# Editing a nanobody against a Virgibacillus YwpF family protein

A valine in one of the target's strands stood out in the starting model: two binder phenylalanines leaned against it, while a binder arginine hydrogen-bonded to its backbone. The target was a YwpF family protein from Virgibacillus, possibly a single domain of it, and the binder was a 117-residue nanobody. Every structure here was predicted and every binding outcome was inferred from those models, with nothing measured.

Target sequence: MKTFKLKGLRILEGSGEELLHHNIEMLDGLIINKEDDQDRWVLEVYTKRDQLPLLRRLQNERDEFMLEAVITKENNTPVVFISKIVNVNEMKENINVLFMGKIVDQRKSKIEALLETLIVDGYQGASLLKQFKKEINSQ

Starting nanobody: QVQLQESGGGLVQPGGSLRLSCAASGFTSPIDFARWYRQAPGEEREFVAFIIVDIGRTNYADSVKGRFTISRDNGKNTLYLQMNSLKPEDTAVYFCVAEDKSGTRSWGQGTQVTVSS

Predicted starting complex, target first:
């Protein structure tokens, strides 16, 4: 198990015919490489309570979604994960959220281009990520 | 048949301790993460504790931090909630929830904890 600083976080989702980017203002965050047989990572994020409606919606839908994470240093290239929310803890002034996911081993520009193409082709919600996974694995 | 069965609830005096157990059976893959919730009469269900089973990463509600500890046995088939320094406010039905690595999720039936002098 290896732990790193989390310096930036954005949530990517398709909405209608667009790819939306939700910037998550973190008060603090870390990312853990579990080093398990499924190559999964855990992202733990402390954020403001105004993010709660978005996070609860994503949790209740139980679907996977994409995260962009900046790790260790603010100027590092973002890493993209396909992830889900595994826990949301409402605290007095803040929330703690845990994500679990896998790295998408592609350049960010290729990921966004493929997502935009699939959105134009009519894929939405869960079908968008399902088709994205098919396209990535067929390469 | 996937099942979670809680046990260990009961009546205890303020300041006392209880250990709740949650036994998992019928899952086809290892338990991935789990949590305890509680619900008092007339109130909404409240998050208590969370664990990622294989790495032992935990998270607790503010109201129980420092008093409660979530854990698992070596076989990772049984989850525990050690409750120390119990208060009347901890009186509730406690539910265990778990999800295995294949995404199968189940709820327990609940066990009553009553803290009263």
């Amino acid at each position: 198990m290896k732990t790193f600083k989390l310096k930036g976080l954005r949530i990517l989702e398709g909405s209608g015919e667009e790819l939306l980017h939700h910037n998550i203002e973190m008060l603090d965050g870390l990312i853990i490489n579990k080093e398990d047989d499924q190559d999964r990572w855990v992202l733990e994020v402390y954020t403001k309570r105004d993010q709660l409606p978005l996070l609860r919606r994503l949790q209740n839908e139980r679907d996977e979604f994409m995260l962009e994470a900046v790790i260790t240093k603010e100027n590092n290239t973002p890493v993209v994960f396909i992830s889900k929310i595994v826990n949301v803890n409402e605290m007095k002034e803040n929330i703690n959220v845990l994500f679990m996911g896998k790295i998408v081993d592609q350049r960010k520009s290729k990921i966004e281009a493929l997502l935009e193409t699939l959105i134009v082709d009519g894929y939405q919600g869960a079908s968008l990520l399902k088709q994205f996974k098919k396209e990535i694995n067929s390469q | 048949q996937v099942q979670l069965q809680e046990s260990g609830g009961g009546l205890v005096q303020p300041g006392g301790s209880l250990r709740l157990s949650c036994a998992a059976s019928g899952f086809t893959s290892p338990i991935d993460f789990a949590r305890w919730y509680r619900q008092a009469p007339g109130e909404e269900r409240e998050f208590v504790a969370f664990i990622i089973v294989d790495i032992g990463r935990t998270n607790y509600a503010d109201s129980v931090k420092g008093r409660f500890t979530i854990s698992r046995d070596n076989g990772k088939n049984t989850l525990y909630l050690q409750m120390n320094s119990l208060k009347p406010e901890d009186t509730a039905v406690y539910f265990c929830v778990a999800e295995d690595k294949s995404g199968t999720r189940s709820w327990g039936q609940g066990t009553q904890v009553t803290v009263s002098s």

Residues are numbered sequentially along each chain, with no antibody numbering scheme. The valine was target V86, part of a nonpolar patch with V42, L98 and M100. Around it lay the target's asparagines N87 and N89, its basic K34, R40 and K84, and its acidic E44. Each design was built on and compared with the baseline, the best sequence up to that point, which was initially the starting nanobody.

## 1. I52E

Changing binder I52 to glutamate in CDR2 came out far behind in the prediction. The isoleucine had rested against target V42 and M100, and with glutamate the complex could not be modelled reliably. Burying a carboxylate against nonpolar side chains strips away its water with little in return, which probably explains the loss.

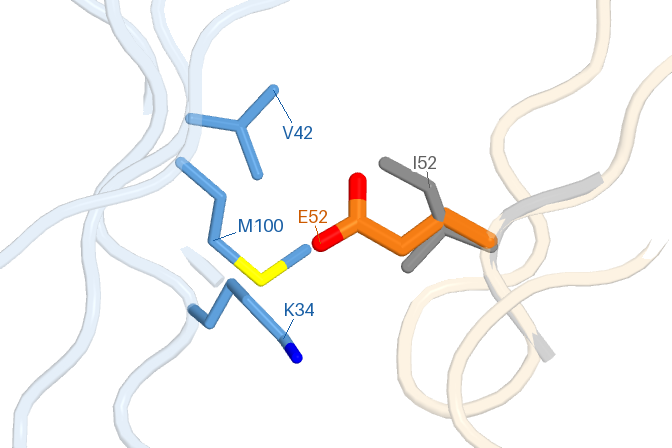
I52E laid onto the earlier pose near target K34, V42 and M100, with the old side chain gray, the new one orange and target residues blue. Here and below, any dashes link polar atoms that lie close in one sampled model; the text goes by what most predictions agree on, which may be fewer bonds.

## 2. F50S

The CDR2 edit F50S underperformed in silico. The binder's phenylalanine had covered target V86, N87 and L98. Serine kept no consistent contact, and the nanobody settled into a different pose. So small a side chain probably could not replace the broad surface of the ring.

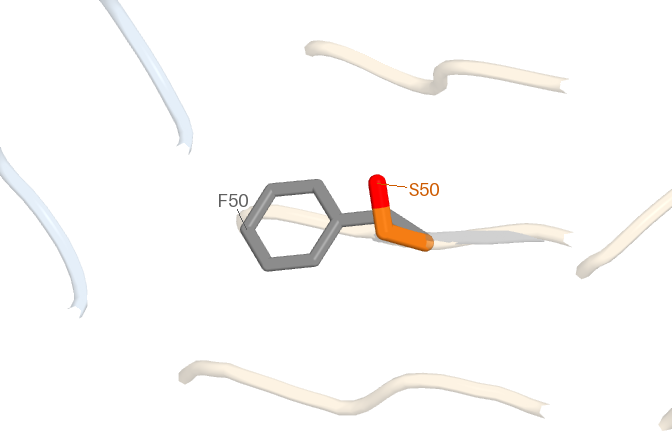
F50S, with the old binder laid onto the new pose and no target residue close enough to be drawn.

## 3. E99Y

In CDR3, E99Y was computed to be strongly unfavorable. Binder E99 had formed a salt bridge with target K84, and the tyrosine design had no dependable placement. Tyrosine is bulkier and uncharged, so a lost charge pair, crowding or both may have been responsible.

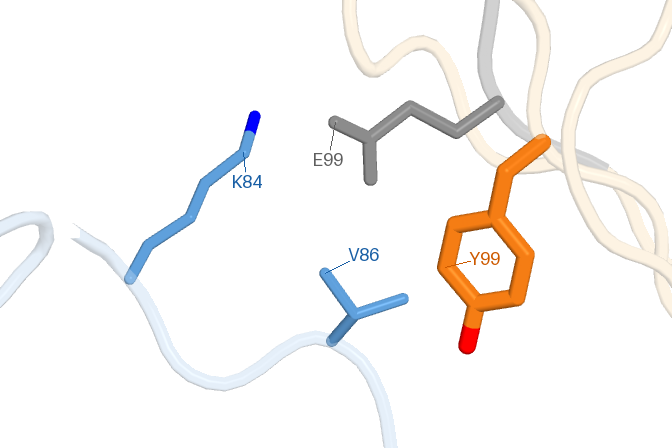
E99Y beside target K84 and V86.

## 4. F50I

With F50I in CDR2, the design came out behind in the prediction. The pose changed, and binder I50 lay against target T117, having left the V86, N87 and L98 patch. Hydrophobicity alone was apparently not enough, since a branched side chain does not reproduce the flat face and reach of phenylalanine.

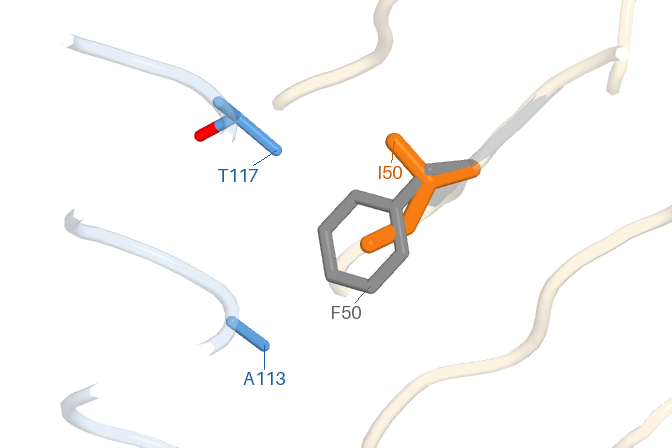
F50I near target A113 and T117, with the old binder laid onto the new pose.

## 5. I55D and R105I

Pairing I55D in CDR2 with R105I in CDR3 underperformed by a wide margin in silico. Binder I55 had nestled against target M1 and K34, whereas binder R105 had no regular partner. The new design's pose was uncertain. Replacing a nonpolar contact with an acid next to the binder's own D54 was a plausible cause, but neither edit was tested alone.

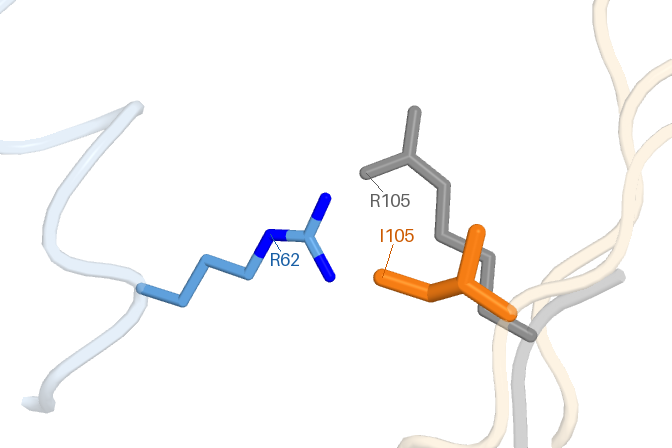
R105I laid onto the earlier pose near target R62.

## 6. D32P and R35G

Two CDR1 edits, D32P and R35G, together came out far behind in the prediction. Binder D32 had made salt bridges with target K34 and R40, and binder R35 had hydrogen-bonded to target N87 and the V86 backbone. No trustworthy complex emerged. Neither new side chain could supply those bonds, and both proline and glycine can disturb a backbone, so either edit might have been responsible.

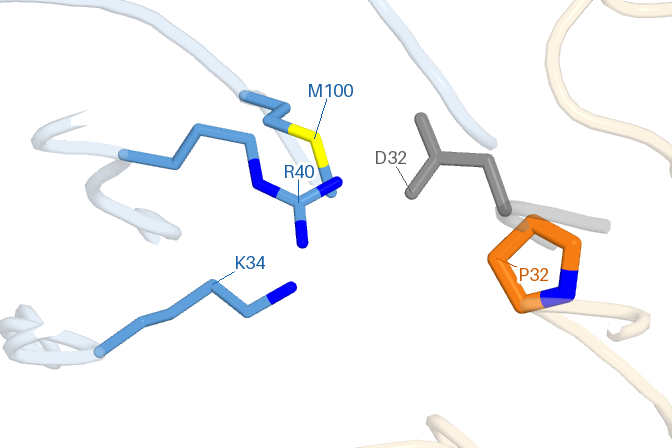
D32P beside target K34, R40 and M100.

## 7. I52F and R105L

The combination of I52F in CDR2 and R105L in CDR3 was computed to be highly unfavorable. The model no longer placed the binder with any certainty. Binder R105 had no lasting contact to lose, which made position 52 the likelier cause, though this was not isolated. Alongside the glutamate result, it suggested that the space by target V42 and M100 suited a nonpolar side chain of moderate size.

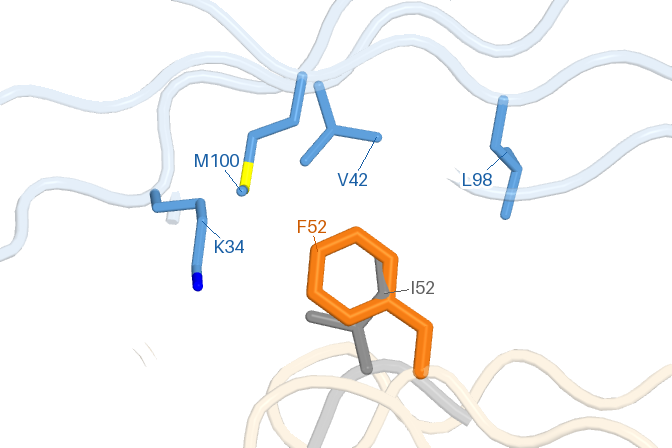
I52F among target K34, V42, L98 and M100.

## 8. F50K

Introducing F50K in CDR2 put the design far behind in the prediction. The ring's contacts with target V86, N87 and L98 gave way to an unresolved binding mode. Lysine has a hydrocarbon stem, but it is flexible and ends in a charge, making it a likely mismatch for this largely nonpolar spot.

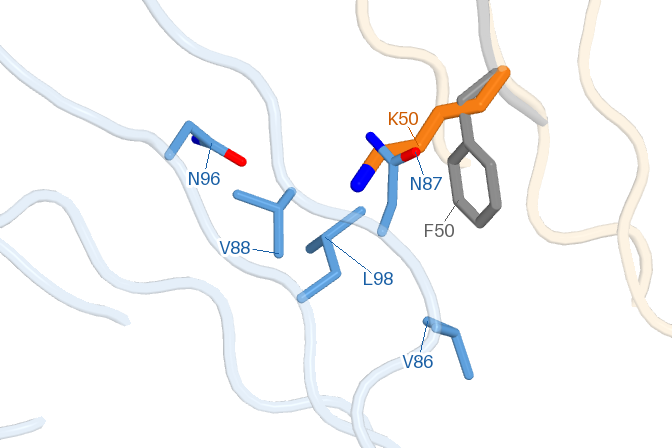
F50K laid onto the earlier pose near target V86, N87, V88, N96 and L98.

## 9. D32N and F50Y

A design carrying D32N in CDR1 and F50Y in CDR2 underperformed severely in silico. Its pose could not be determined reliably. Asparagine removed the charge that had paired with target K34 and R40, while tyrosine added a hydroxyl to the ring over target V86, N87 and L98. Both edits looked conservative, and this design could not separate their effects.

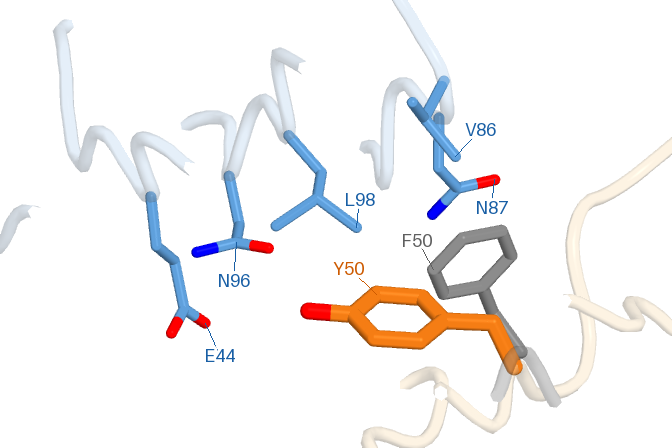
F50Y among target E44, V86, N87, N96 and L98.

## 10. F33Y and R105Y

Combining F33Y in CDR1 with R105Y in CDR3 came out ahead in the prediction. Binder Y33 kept the phenylalanine's contact with target V86, and binder Y105 lay against target R62, where the arginine had made no consistent contact. An aromatic ring can sit comfortably along an arginine, whereas two arginines carry the same charge.

Elsewhere, binder E99 gained a salt bridge with target R62. Binder K101 formed a backbone hydrogen bond to target Q38, although it also approached the like-charged target K34. The new contacts suggested a better-seated CDR3, but neither edit could be credited alone. Both were carried into the new baseline.

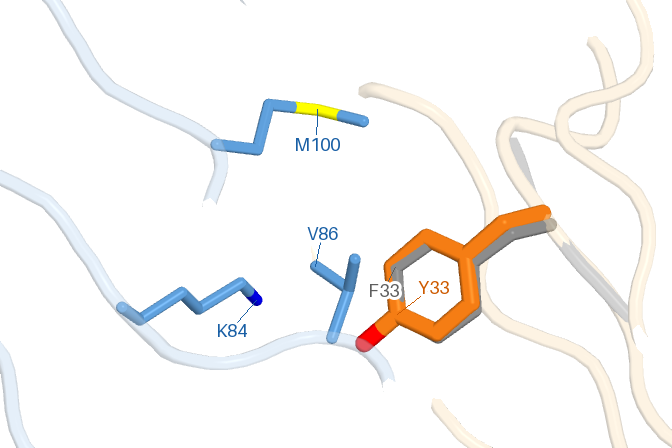
F33Y beside target K84, V86 and M100.

## 11. N59D and S102D

Adding N59D in CDR2 and S102D in CDR3 gave a design that outperformed the baseline in silico. Like the baseline's asparagine, binder D59 touched target N89 and hydrogen-bonded to it and to target N96, but it also brought a negative charge near target E44. Binder position 102 had no stable contact before or after.

Binder D62 lost its hydrogen bond to the backbone of target K92, while binder K101 no longer sat close to target K34. These mixed changes did not clearly explain the gain or assign it to one edit. Both aspartates joined the baseline.

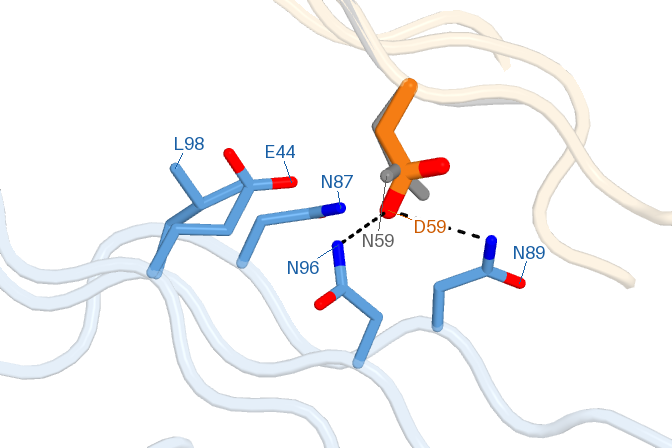
N59D near target E44, N87, N89, N96 and L98.

## 12. Y33D and F50H

Y33D in CDR1 together with F50H in CDR2 was computed to be very unfavorable. Both original rings had leaned on target V86, with binder F50 also reaching target N87 and L98. Replacing them with an acid and a smaller, polar ring left no credible pose. The nonpolar patch probably lost much of its cover, though each edit's share was unknown.

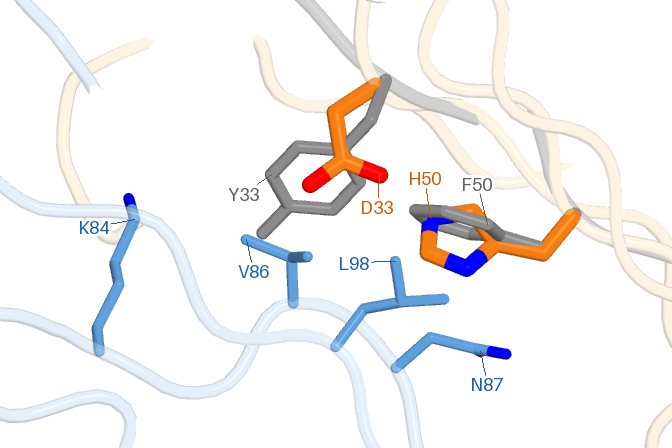
F50H and Y33D laid onto the earlier pose near target K84, V86, N87 and L98.

## 13. F50Y and E99D

The pair F50Y in CDR2 and E99D in CDR3 came out far behind in the prediction. The modelled complex was unreliable. Aspartate kept the charge of binder E99 but shortened its reach toward target K84, and tyrosine again altered the ring over target V86, N87 and L98. Either edit could have accounted for the result.

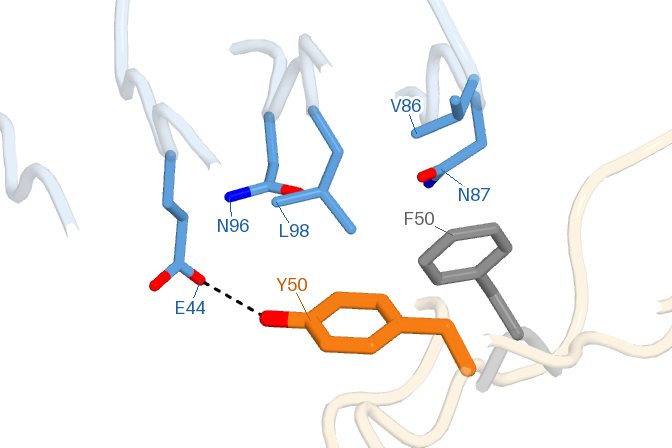
F50Y beside target E44, V86, N87, N96 and L98.

## 14. F50Y

On its own, F50Y in CDR2 underperformed heavily in silico. One added hydroxyl was enough to leave the binder without a well-defined position. The space by target V86, N87 and L98 may have lacked room for that group or a partner for it. F50Y could therefore have explained designs 9 and 13 as well, leaving the effects of D32N and E99D open.

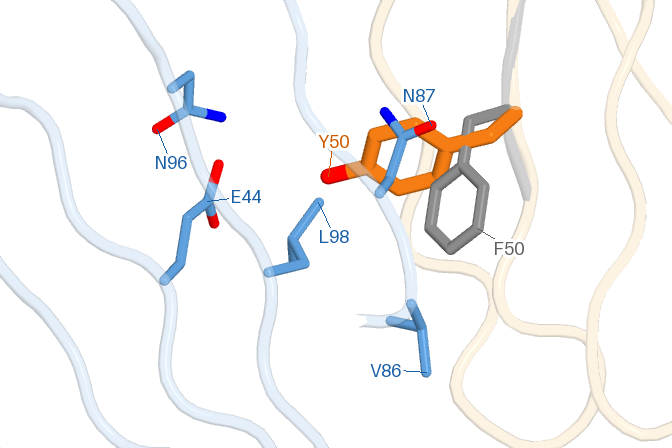
F50Y laid onto the earlier pose near target E44, V86, N87, N96 and L98.

## 15. R35Q

The CDR1 edit R35Q was computed to be favorable. In the baseline, binder R35 bonded only to the backbone of target V86, having lost its original link to target N87. Glutamine kept the backbone hydrogen bond and restored the other, while binder K101 moved back near target K34. A shorter, neutral amide that both donates and accepts hydrogen bonds may have fitted this strand better. The edit was kept.

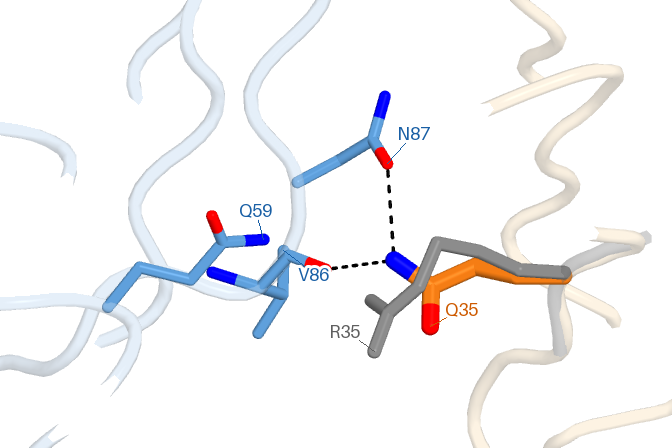
R35Q near target Q59, V86 and N87.

## The resulting design

Design 15 was the overall best, carrying F33Y, R35Q, N59D, S102D and R105Y. It came out far ahead of the starting nanobody in the prediction, with a confidently modelled interface.

Final nanobody: QVQLQESGGGLVQPGGSLRLSCAASGFTSPIDYAQWYRQAPGEEREFVAFIIVDIGRTDYADSVKGRFTISRDNGKNTLYLQMNSLKPEDTAVYFCVAEDKDGTYSWGQGTQVTVSS

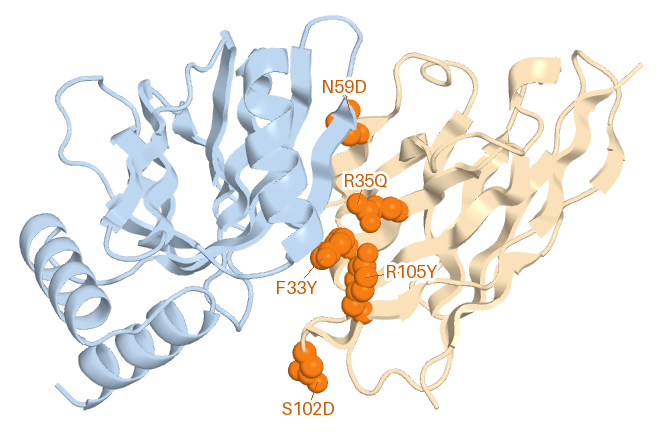
The whole final complex, with the target pale blue, the binder pale orange and the side chains that differ from the start as orange spheres.

## What the predictions favored at this site

The predictions favored a closely fitted nonpolar core: phenylalanine at binder position 50 over target V86 and L98, isoleucine at 52 against target V42 and M100, and an aromatic ring at 33 beside target V86. Along the adjoining strand, they favored hydrogen bonding, with glutamine at binder position 35 engaging target V86 and N87, and D59 meeting target N89 and N96. Binder F47 and the Y60 backbone supported this region but were never varied.

Around the core, the best model paired binder D32 and D54 with target K34, D32 also with R40, binder E99 with target K84 and R62, and binder R57 with target E44. Binder I55 covered target M1, and Y105 lay along target R62. The evidence for positions 32, 33, 55, 59, 102 and 105 came only from paired edits, so those preferences were less certain.

The clearest things to avoid, by these predictions, were an acid at binder position 52, tyrosine in place of the acid at 99, and a smaller, branched, charged or hydroxylated replacement for phenylalanine at 50.